# Designing a minibinder for a DUF86 protein

The target is a DUF86 domain-containing protein from Nitrospirota, possibly one domain of a longer chain. Its site spans helices and a connecting loop, mixing hydrophobic and charged side chains.

Target sequence: MYRKRPHRNTVKKIRKDNLVYVDDILSAIKKINKFCKDIEKEDFMKNELLMDAVVRNLEIMGEASSKLTASFRERYKAVEWRKIIGMRNRIIHAYDTVNFEIVWDVVQEDLPALKKKLKAIISAHPSKN

Starting binder, a 70-residue helical minibinder: PPRPGETRRERVERLFRRYKELKASGRLRDPALREYVSSTFMLFIAYSDEPDEDDAELDRALDELERILA

Predicted complex (target, then binder):
Amino acid sequence: MYRKRPHRNTVKKIRKDNLVYVDDILSAIKKINKFCKDIEKEDFMKNELLMDAVVRNLEIMGEASSKLTASFRERYKAVEWRKIIGMRNRIIHAYDTVNFEIVWDVVQEDLPALKKKLKAIISAHPSKN
Amino acid sequence: PPRPGETRRERVERLFRRYKELKASGRLRDPALREYVSSTFMLFIAYSDEPDEDDAELDRALDELERILA
């Protein structure tokens, strides 16, 4: 049986776009983890290609976060959405000032907890099954 | 507060160094506080030192980190 669309008057559903953006953030984190696997801080600080690849994915995280609806961000306010968005906005505005010691710290200290929180969001909203 | 003559960049570097010291010595033990402090450093990943640029969010975050990391 074919169903054309969700009813327009069921406004309590989580929008599907939000879960796509959460998945985009997760994918960016997974890429950073892959790029940094078995890399020491000293090696990261000497590798401009790796640095740029990591920063690009941090930007993607902030871009996807900015596209979430305000109600979605409020529902999941355990995630520091404003800080992630603010990070991206500052990188874009002042790329020549990026502090790669702080980039490394974000990767090591913040991304694991963020990944866990985002996975929990996805699990709470099984999309089609 | 900023120290006399301290730029925003110098303040960020000082506070980040202090944070790493506290982390290394095990004196930042509360997981929620540690997470709050570490995520706050996202706001300092890049910034302008231009004196004319208004970044009230950044400046409030620096003041808060200064109190926490004192």

Every structure and outcome here is a computed view of the interface, not a laboratory measurement. All edits are in the binder, and each mutant is built on and compared with the working design, the best so far.

## The central loop and its flanking helices

What do Leu43Tyr, Tyr47Glu and Glu57Asp do?

Result: The mutant comes out far behind in the prediction, with no reliable placement. Leu43 in helix 2 rested against target Lys83 and Gly86, where tyrosine may be too bulky. A shorter acid at 57 might also fall short of target Arg82 and Arg90.

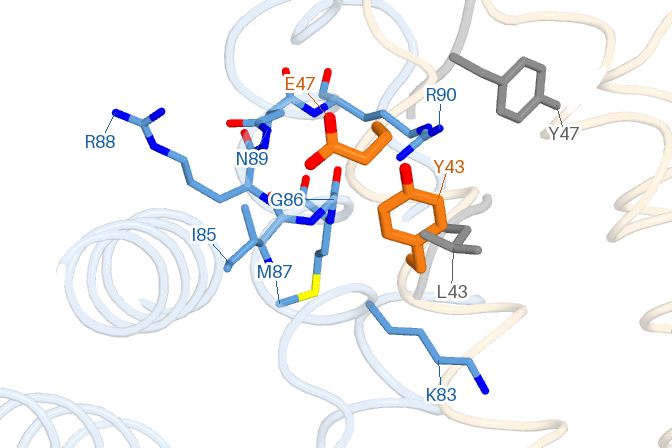
Leu43Tyr and Tyr47Glu overlaid on the earlier pose near target Lys83, Gly86 and Arg90, with old side chains gray, new ones orange and target residues blue. Only one of the repeated predictions is pictured each time, with dashes for its possible hydrogen bonds; the text counts only contacts that most of the models share.

How do Phe16Pro, Tyr19Phe, Ile45Val and Glu53Ala fare?

Result: They underperform badly in silico, and the binding mode is uncertain. Proline may disrupt helix 1 where Phe16 lay against target Glu101, Ile102 and Asp105. Phe19 also lacks the hydroxyl to hydrogen-bond with that aspartate.

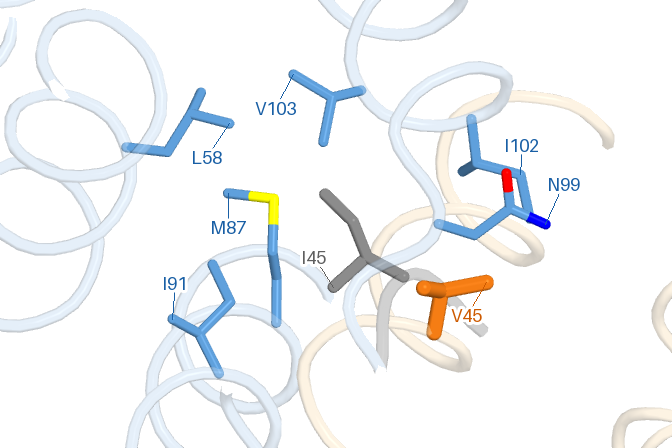
Ile45Val overlaid on the earlier pose near target Met87, Ile91 and Ile102.

What about Ala46Glu, Glu53Arg and Glu57Ser?

Result: The prediction puts this mutant far behind and cannot place it confidently. Ala46 in the central loop nestled against target Arg90 and Val98, perhaps too tight a space for glutamate. Ser57 has no charge to pair with the target's arginines.

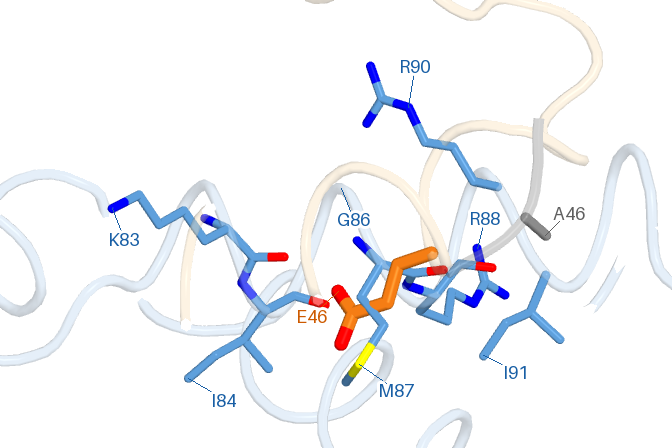
Ala46Glu overlaid on the earlier pose near target Met87, Arg90 and Ile91.

What follows from Ile45Val, Glu53Pro and Asp54Phe?

Result: This mutant comes out ahead in the prediction and becomes the working design. Val45 keeps isoleucine's hydrophobic packing on target Met87, Ile91, Ile102 and Val103, so valine alone probably does not explain its earlier mutant's setback. Pro53 and Phe54 make no lasting contact but may reshape the loop: binder Asp52 gains a salt bridge to target Arg90, while binder Leu43 and Glu57 lose their bonds to it.

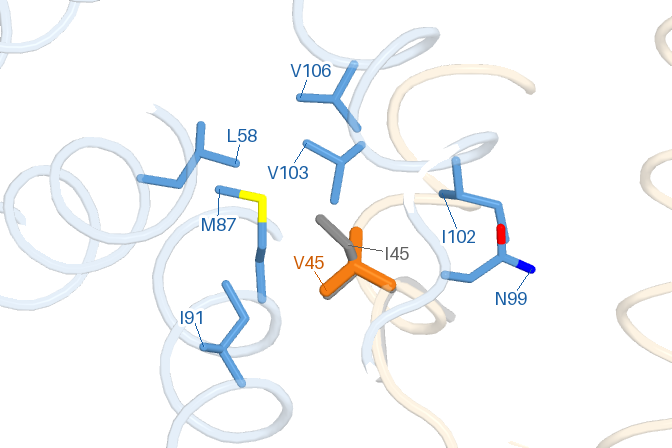
Ile45Val among target Met87, Ile91, Ile102 and Val103.

How do Tyr36Met, Glu50Asp and Asp52Ala compare?

Result: They underperform heavily in silico, leaving no dependable pose. Tyr36 only grazed the target and Glu50 had no stable contact, so removing Asp52's salt bridge to target Arg90 is a plausible cause.

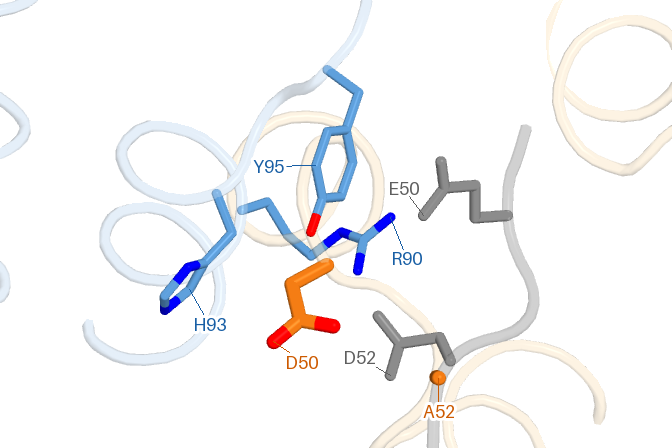
Asp52Ala and Glu50Asp overlaid on the earlier pose near target Arg90 and His93.

## The charged rim and helix 1

What happens with Phe44Leu, Glu50Asp and Glu57Met?

Result: The mutant lands far behind in the prediction. Met57 in helix 3 touches target Arg82 but cannot keep the salt bridge, and Leu44 loses phenylalanine's faint contacts. The binder shifts, gaining helix 1 contacts while its Ser38 and Ser39 lose hydrogen bonds to target Asp110.

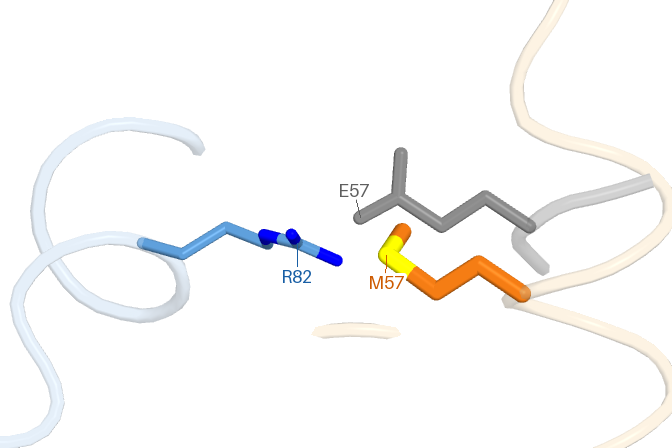
Glu57Met beside target Arg82.

Where do Phe16Leu, Glu35Ser, Ala46Lys and Glu57Arg lead?

Result: They underperform by a wide margin in silico, with no trustworthy placement. Glu35 and Glu57 paired with target Lys117 and Arg82. Removing both acids while adding positive charge near the target's arginines probably turns attraction into repulsion.

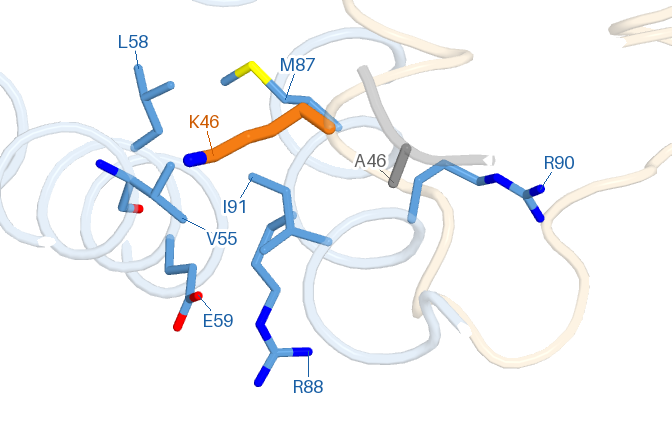
Ala46Lys overlaid on the earlier pose near target Met87, Arg90 and Ile91.

How about Lys23His, Ser39Asp, Val45Leu and Ala46Gln?

Result: This set comes out far behind in the prediction, its pose unresolved. Histidine, mostly uncharged, is unlikely to keep Lys23's salt bridges to target Asp105 and Glu109. Asp39 may repel target Asp110, and the larger loop residues may crowd the interface.

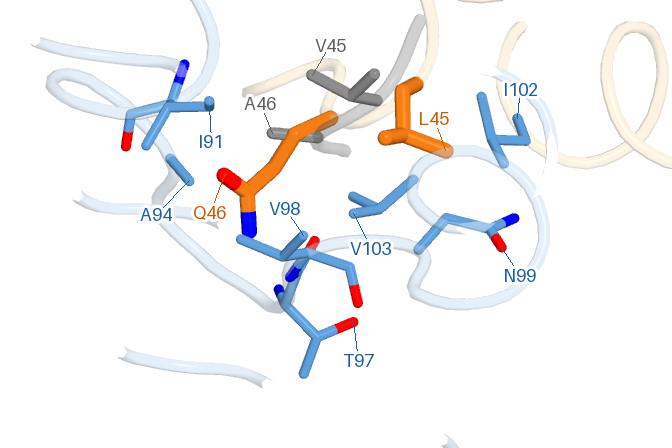
Val45Leu and Ala46Gln overlaid on the earlier pose near target Ile91, Val98 and Ile102.

What do Arg9Glu, Phe16Tyr and Lys23Tyr do to helix 1?

Result: The mutant underperforms in silico. Tyr16 keeps its packing on target Glu101 and Ile102 and hydrogen-bonds to target Asp105, which gains binder Lys20 as a partner but loses binder Tyr19. Tyr23 merely brushes target Glu109, and the loss of lysine's salt bridges may outweigh the gains. Position 9 stays clear of the target.

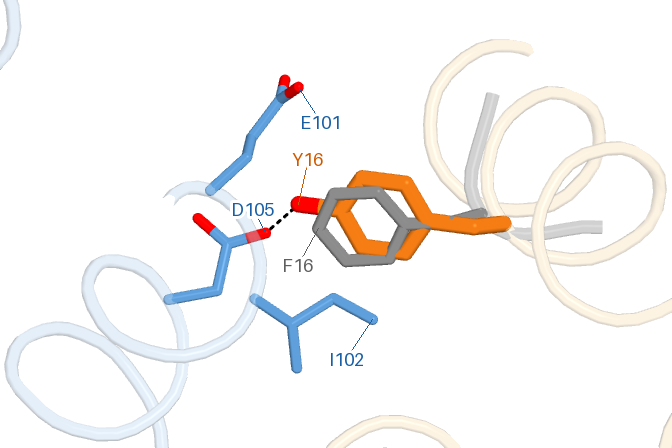
Phe16Tyr beside target Glu101, Ile102 and Asp105.

## Along the target's loop

What comes of Tyr47Leu, Ser48Asp and Glu50Phe?

Result: The prediction is about level, so the working design stays. Leu47 keeps a backbone hydrogen bond to target Thr97 but loses tyrosine's contacts with target Asn99. Asp48 adds a salt bridge to target Arg90, possibly offsetting that loss, while Phe50 finds no partner.

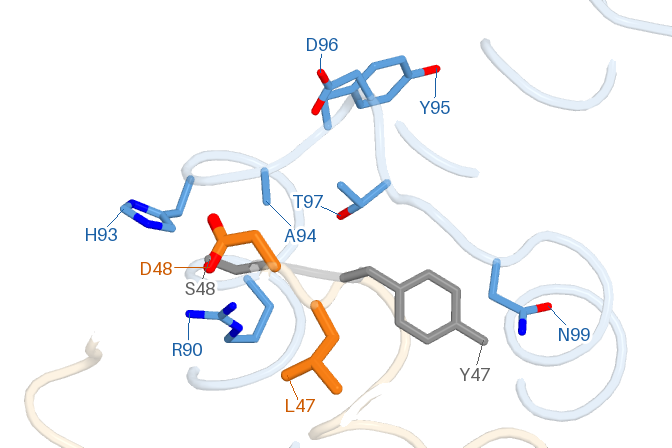
Tyr47Leu and Ser48Asp near target Arg90, Thr97 and Asn99.

How do Arg34Ala, Phe44Ile, Asp49Asn and Asp52Asn fare?

Result: They fall far behind in the prediction, which settles on no clear pose. Arg34 paired with target Glu109 and Asp52 with target Arg90. Asparagine keeps aspartate's shape without its charge, so losing these salt bridges may be the reason.

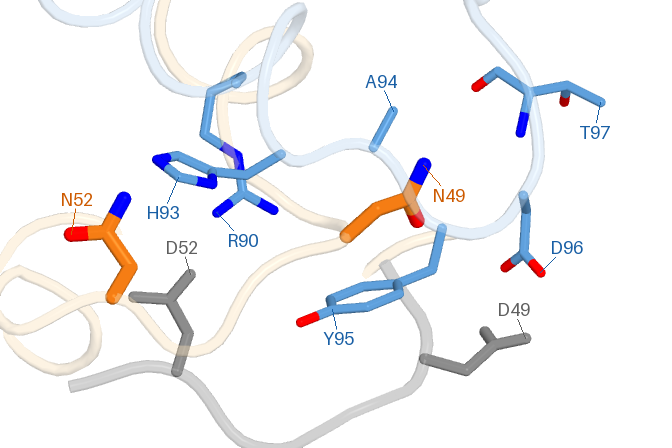
Asp49Asn and Asp52Asn overlaid on the earlier pose near target Arg90 and His93.

What about Phe16Asn, Phe44Arg, Val45Trp and Asp49His?

Result: In silico, the mutant underperforms severely. The binder docks differently, with Asn16 against target Asn47 and Leu49 and the other edited residues making no lasting contact. Tryptophan may be too large for valine's hydrophobic niche, and asparagine cannot reproduce Phe16's aromatic packing.

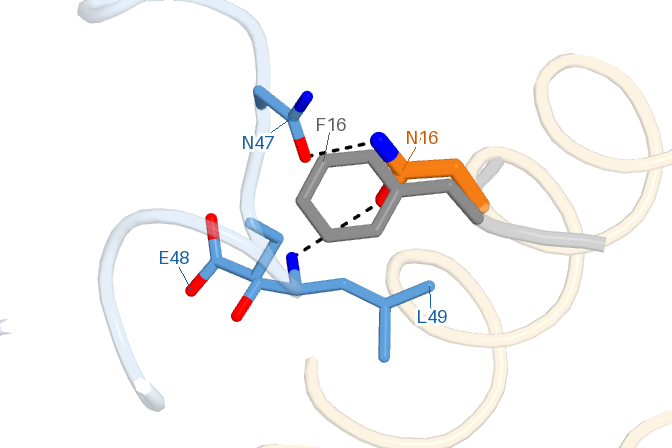
Phe16Asn near target Asn47, Glu48 and Leu49, with the old binder overlaid on the new pose.

## From helix 2 to helix 3

What follows from Glu35Leu, Ser39Gln, Met42Ala and Glu57Ala?

Result: The mutant ends up far behind in the prediction, without a credible placement. Met42 in helix 2 packed among target Lys83, Ile84, Met87, Val106 and Asp110, where alanine would probably leave a cavity. The acids that paired with target Lys117 and Arg82 are gone too.

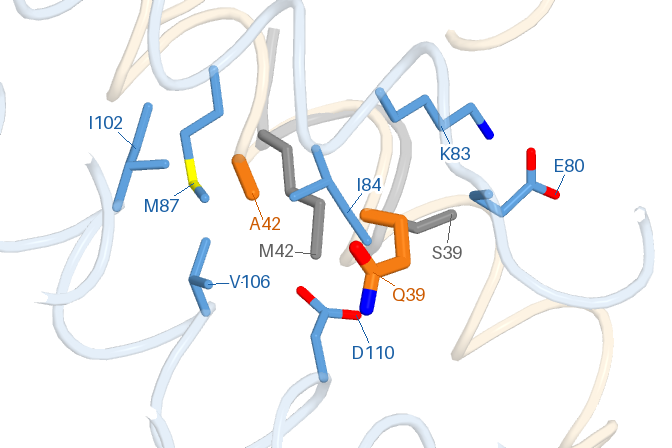
Met42Ala and Ser39Gln overlaid on the earlier pose near target Lys83, Met87 and Asp110.

How do Ser38Lys, Ser39Asp and Tyr47Asn compare?

Result: They underperform sharply in silico, and the pose is in doubt. Both serines hydrogen-bonded to target Asp110, and Ser39 also to target Lys83. Larger, charged side chains may not fit this close polar contact, and Asn47 gives up the ring that lay against target Asn99.

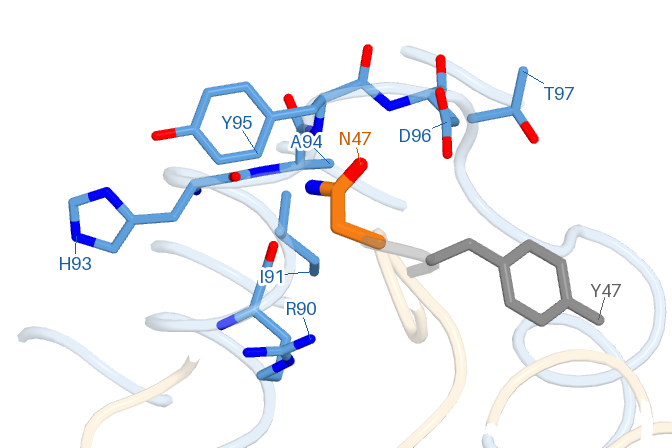
Tyr47Asn overlaid on the earlier pose near target Ala94, Asp96 and Thr97.

What happens with Pro1Gly, Arg29Ser, Tyr47Val and Leu58Asp?

Result: This mutant outperforms the working design in silico and replaces it. Leu58 in helix 3 only grazed target Arg90, whereas Asp58 forms a salt bridge with it, a plausible source of the gain. Val47 keeps a backbone bond to target Thr97, and positions 1 and 29 make no stable contact. Binder Leu43 regains its hold on target Arg90 and binder Phe54 reaches target Asn89, though Val45 loses its packing on target Ile102 and Val103.

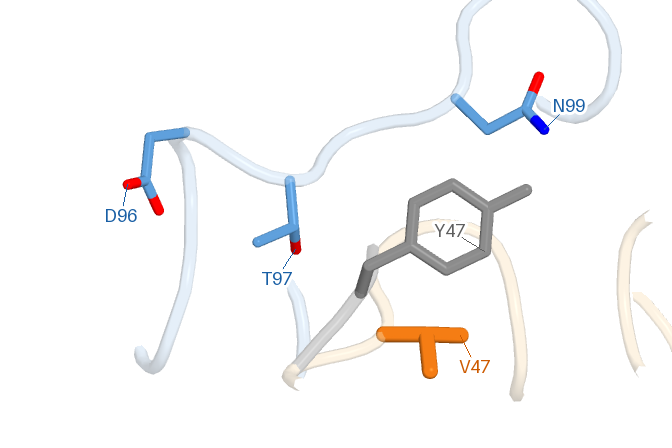
Tyr47Val near target Asp96, Thr97 and Asn99.

Where do Val45Phe, Val47Ser and Glu57Tyr lead?

Result: The prediction leaves the mutant far behind, with no firm pose. Phenylalanine may overfill the space by target Met87 and Ile91, and Tyr57 cannot keep glutamate's salt bridges to target Arg82 and Arg90.

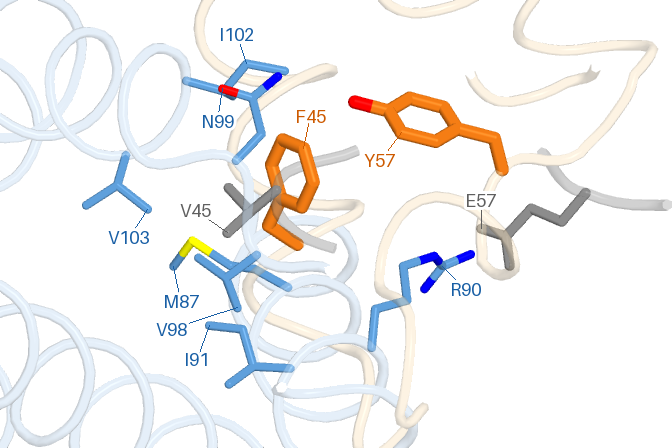
Val45Phe and Glu57Tyr overlaid on the earlier pose near target Met87, Arg90 and Ile91.

## The whole interface

The best design carries Pro1Gly, Arg29Ser, Ile45Val, Tyr47Val, Glu53Pro, Asp54Phe and Leu58Asp. It comes out ahead of the start, with a confidently predicted interface.

Final sequence: GPRPGETRRERVERLFRRYKELKASGRLSDPALREYVSSTFMLFVAVSDEPDPFDAEDDRALDELERILA

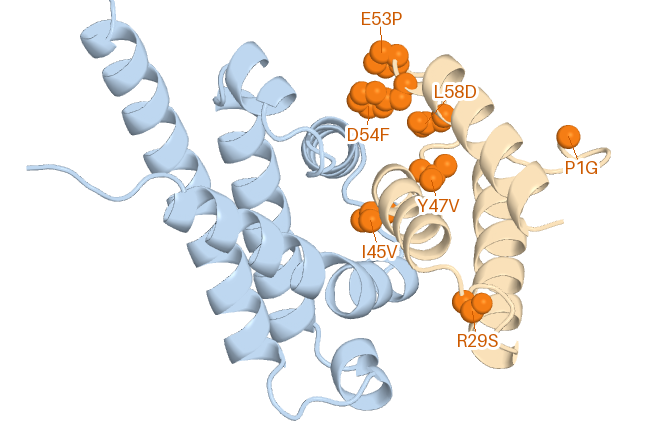
The final complex, with the target pale blue, the binder pale orange and the side chains that differ from the start as orange spheres.

Every mutant combines several edits, so lessons about single positions are inferences. At the center, the predictions favor hydrophobic side chains of the right size: binder Met42 against target Ile84, Met87 and Val106, Leu43 over target Gly86, valine or isoleucine at 45 against target Met87 and Ile91, and a small Ala46 by target Val98. Binder Phe16 covers target Ile102. Position 47 bonds to target Thr97 through its backbone and accepts tyrosine, leucine or valine.

Around this core, the predictions favor complementary charge: binder Glu57 and Asp58 facing the target's Arg82 and Arg90 patch, Glu35 facing target Lys117, and Lys23 and Arg34 facing the target's Asp105 and Glu109 patch. Small serines at binder positions 38 and 39 suit target Asp110.

The changes to avoid, as modelled, are bulkier residues at binder positions 39, 45 and 46, shrinking Met42, neutralizing Lys23 or Asp52, and replacing Phe16 or Glu57. Every mutant containing one of these comes out behind in the prediction.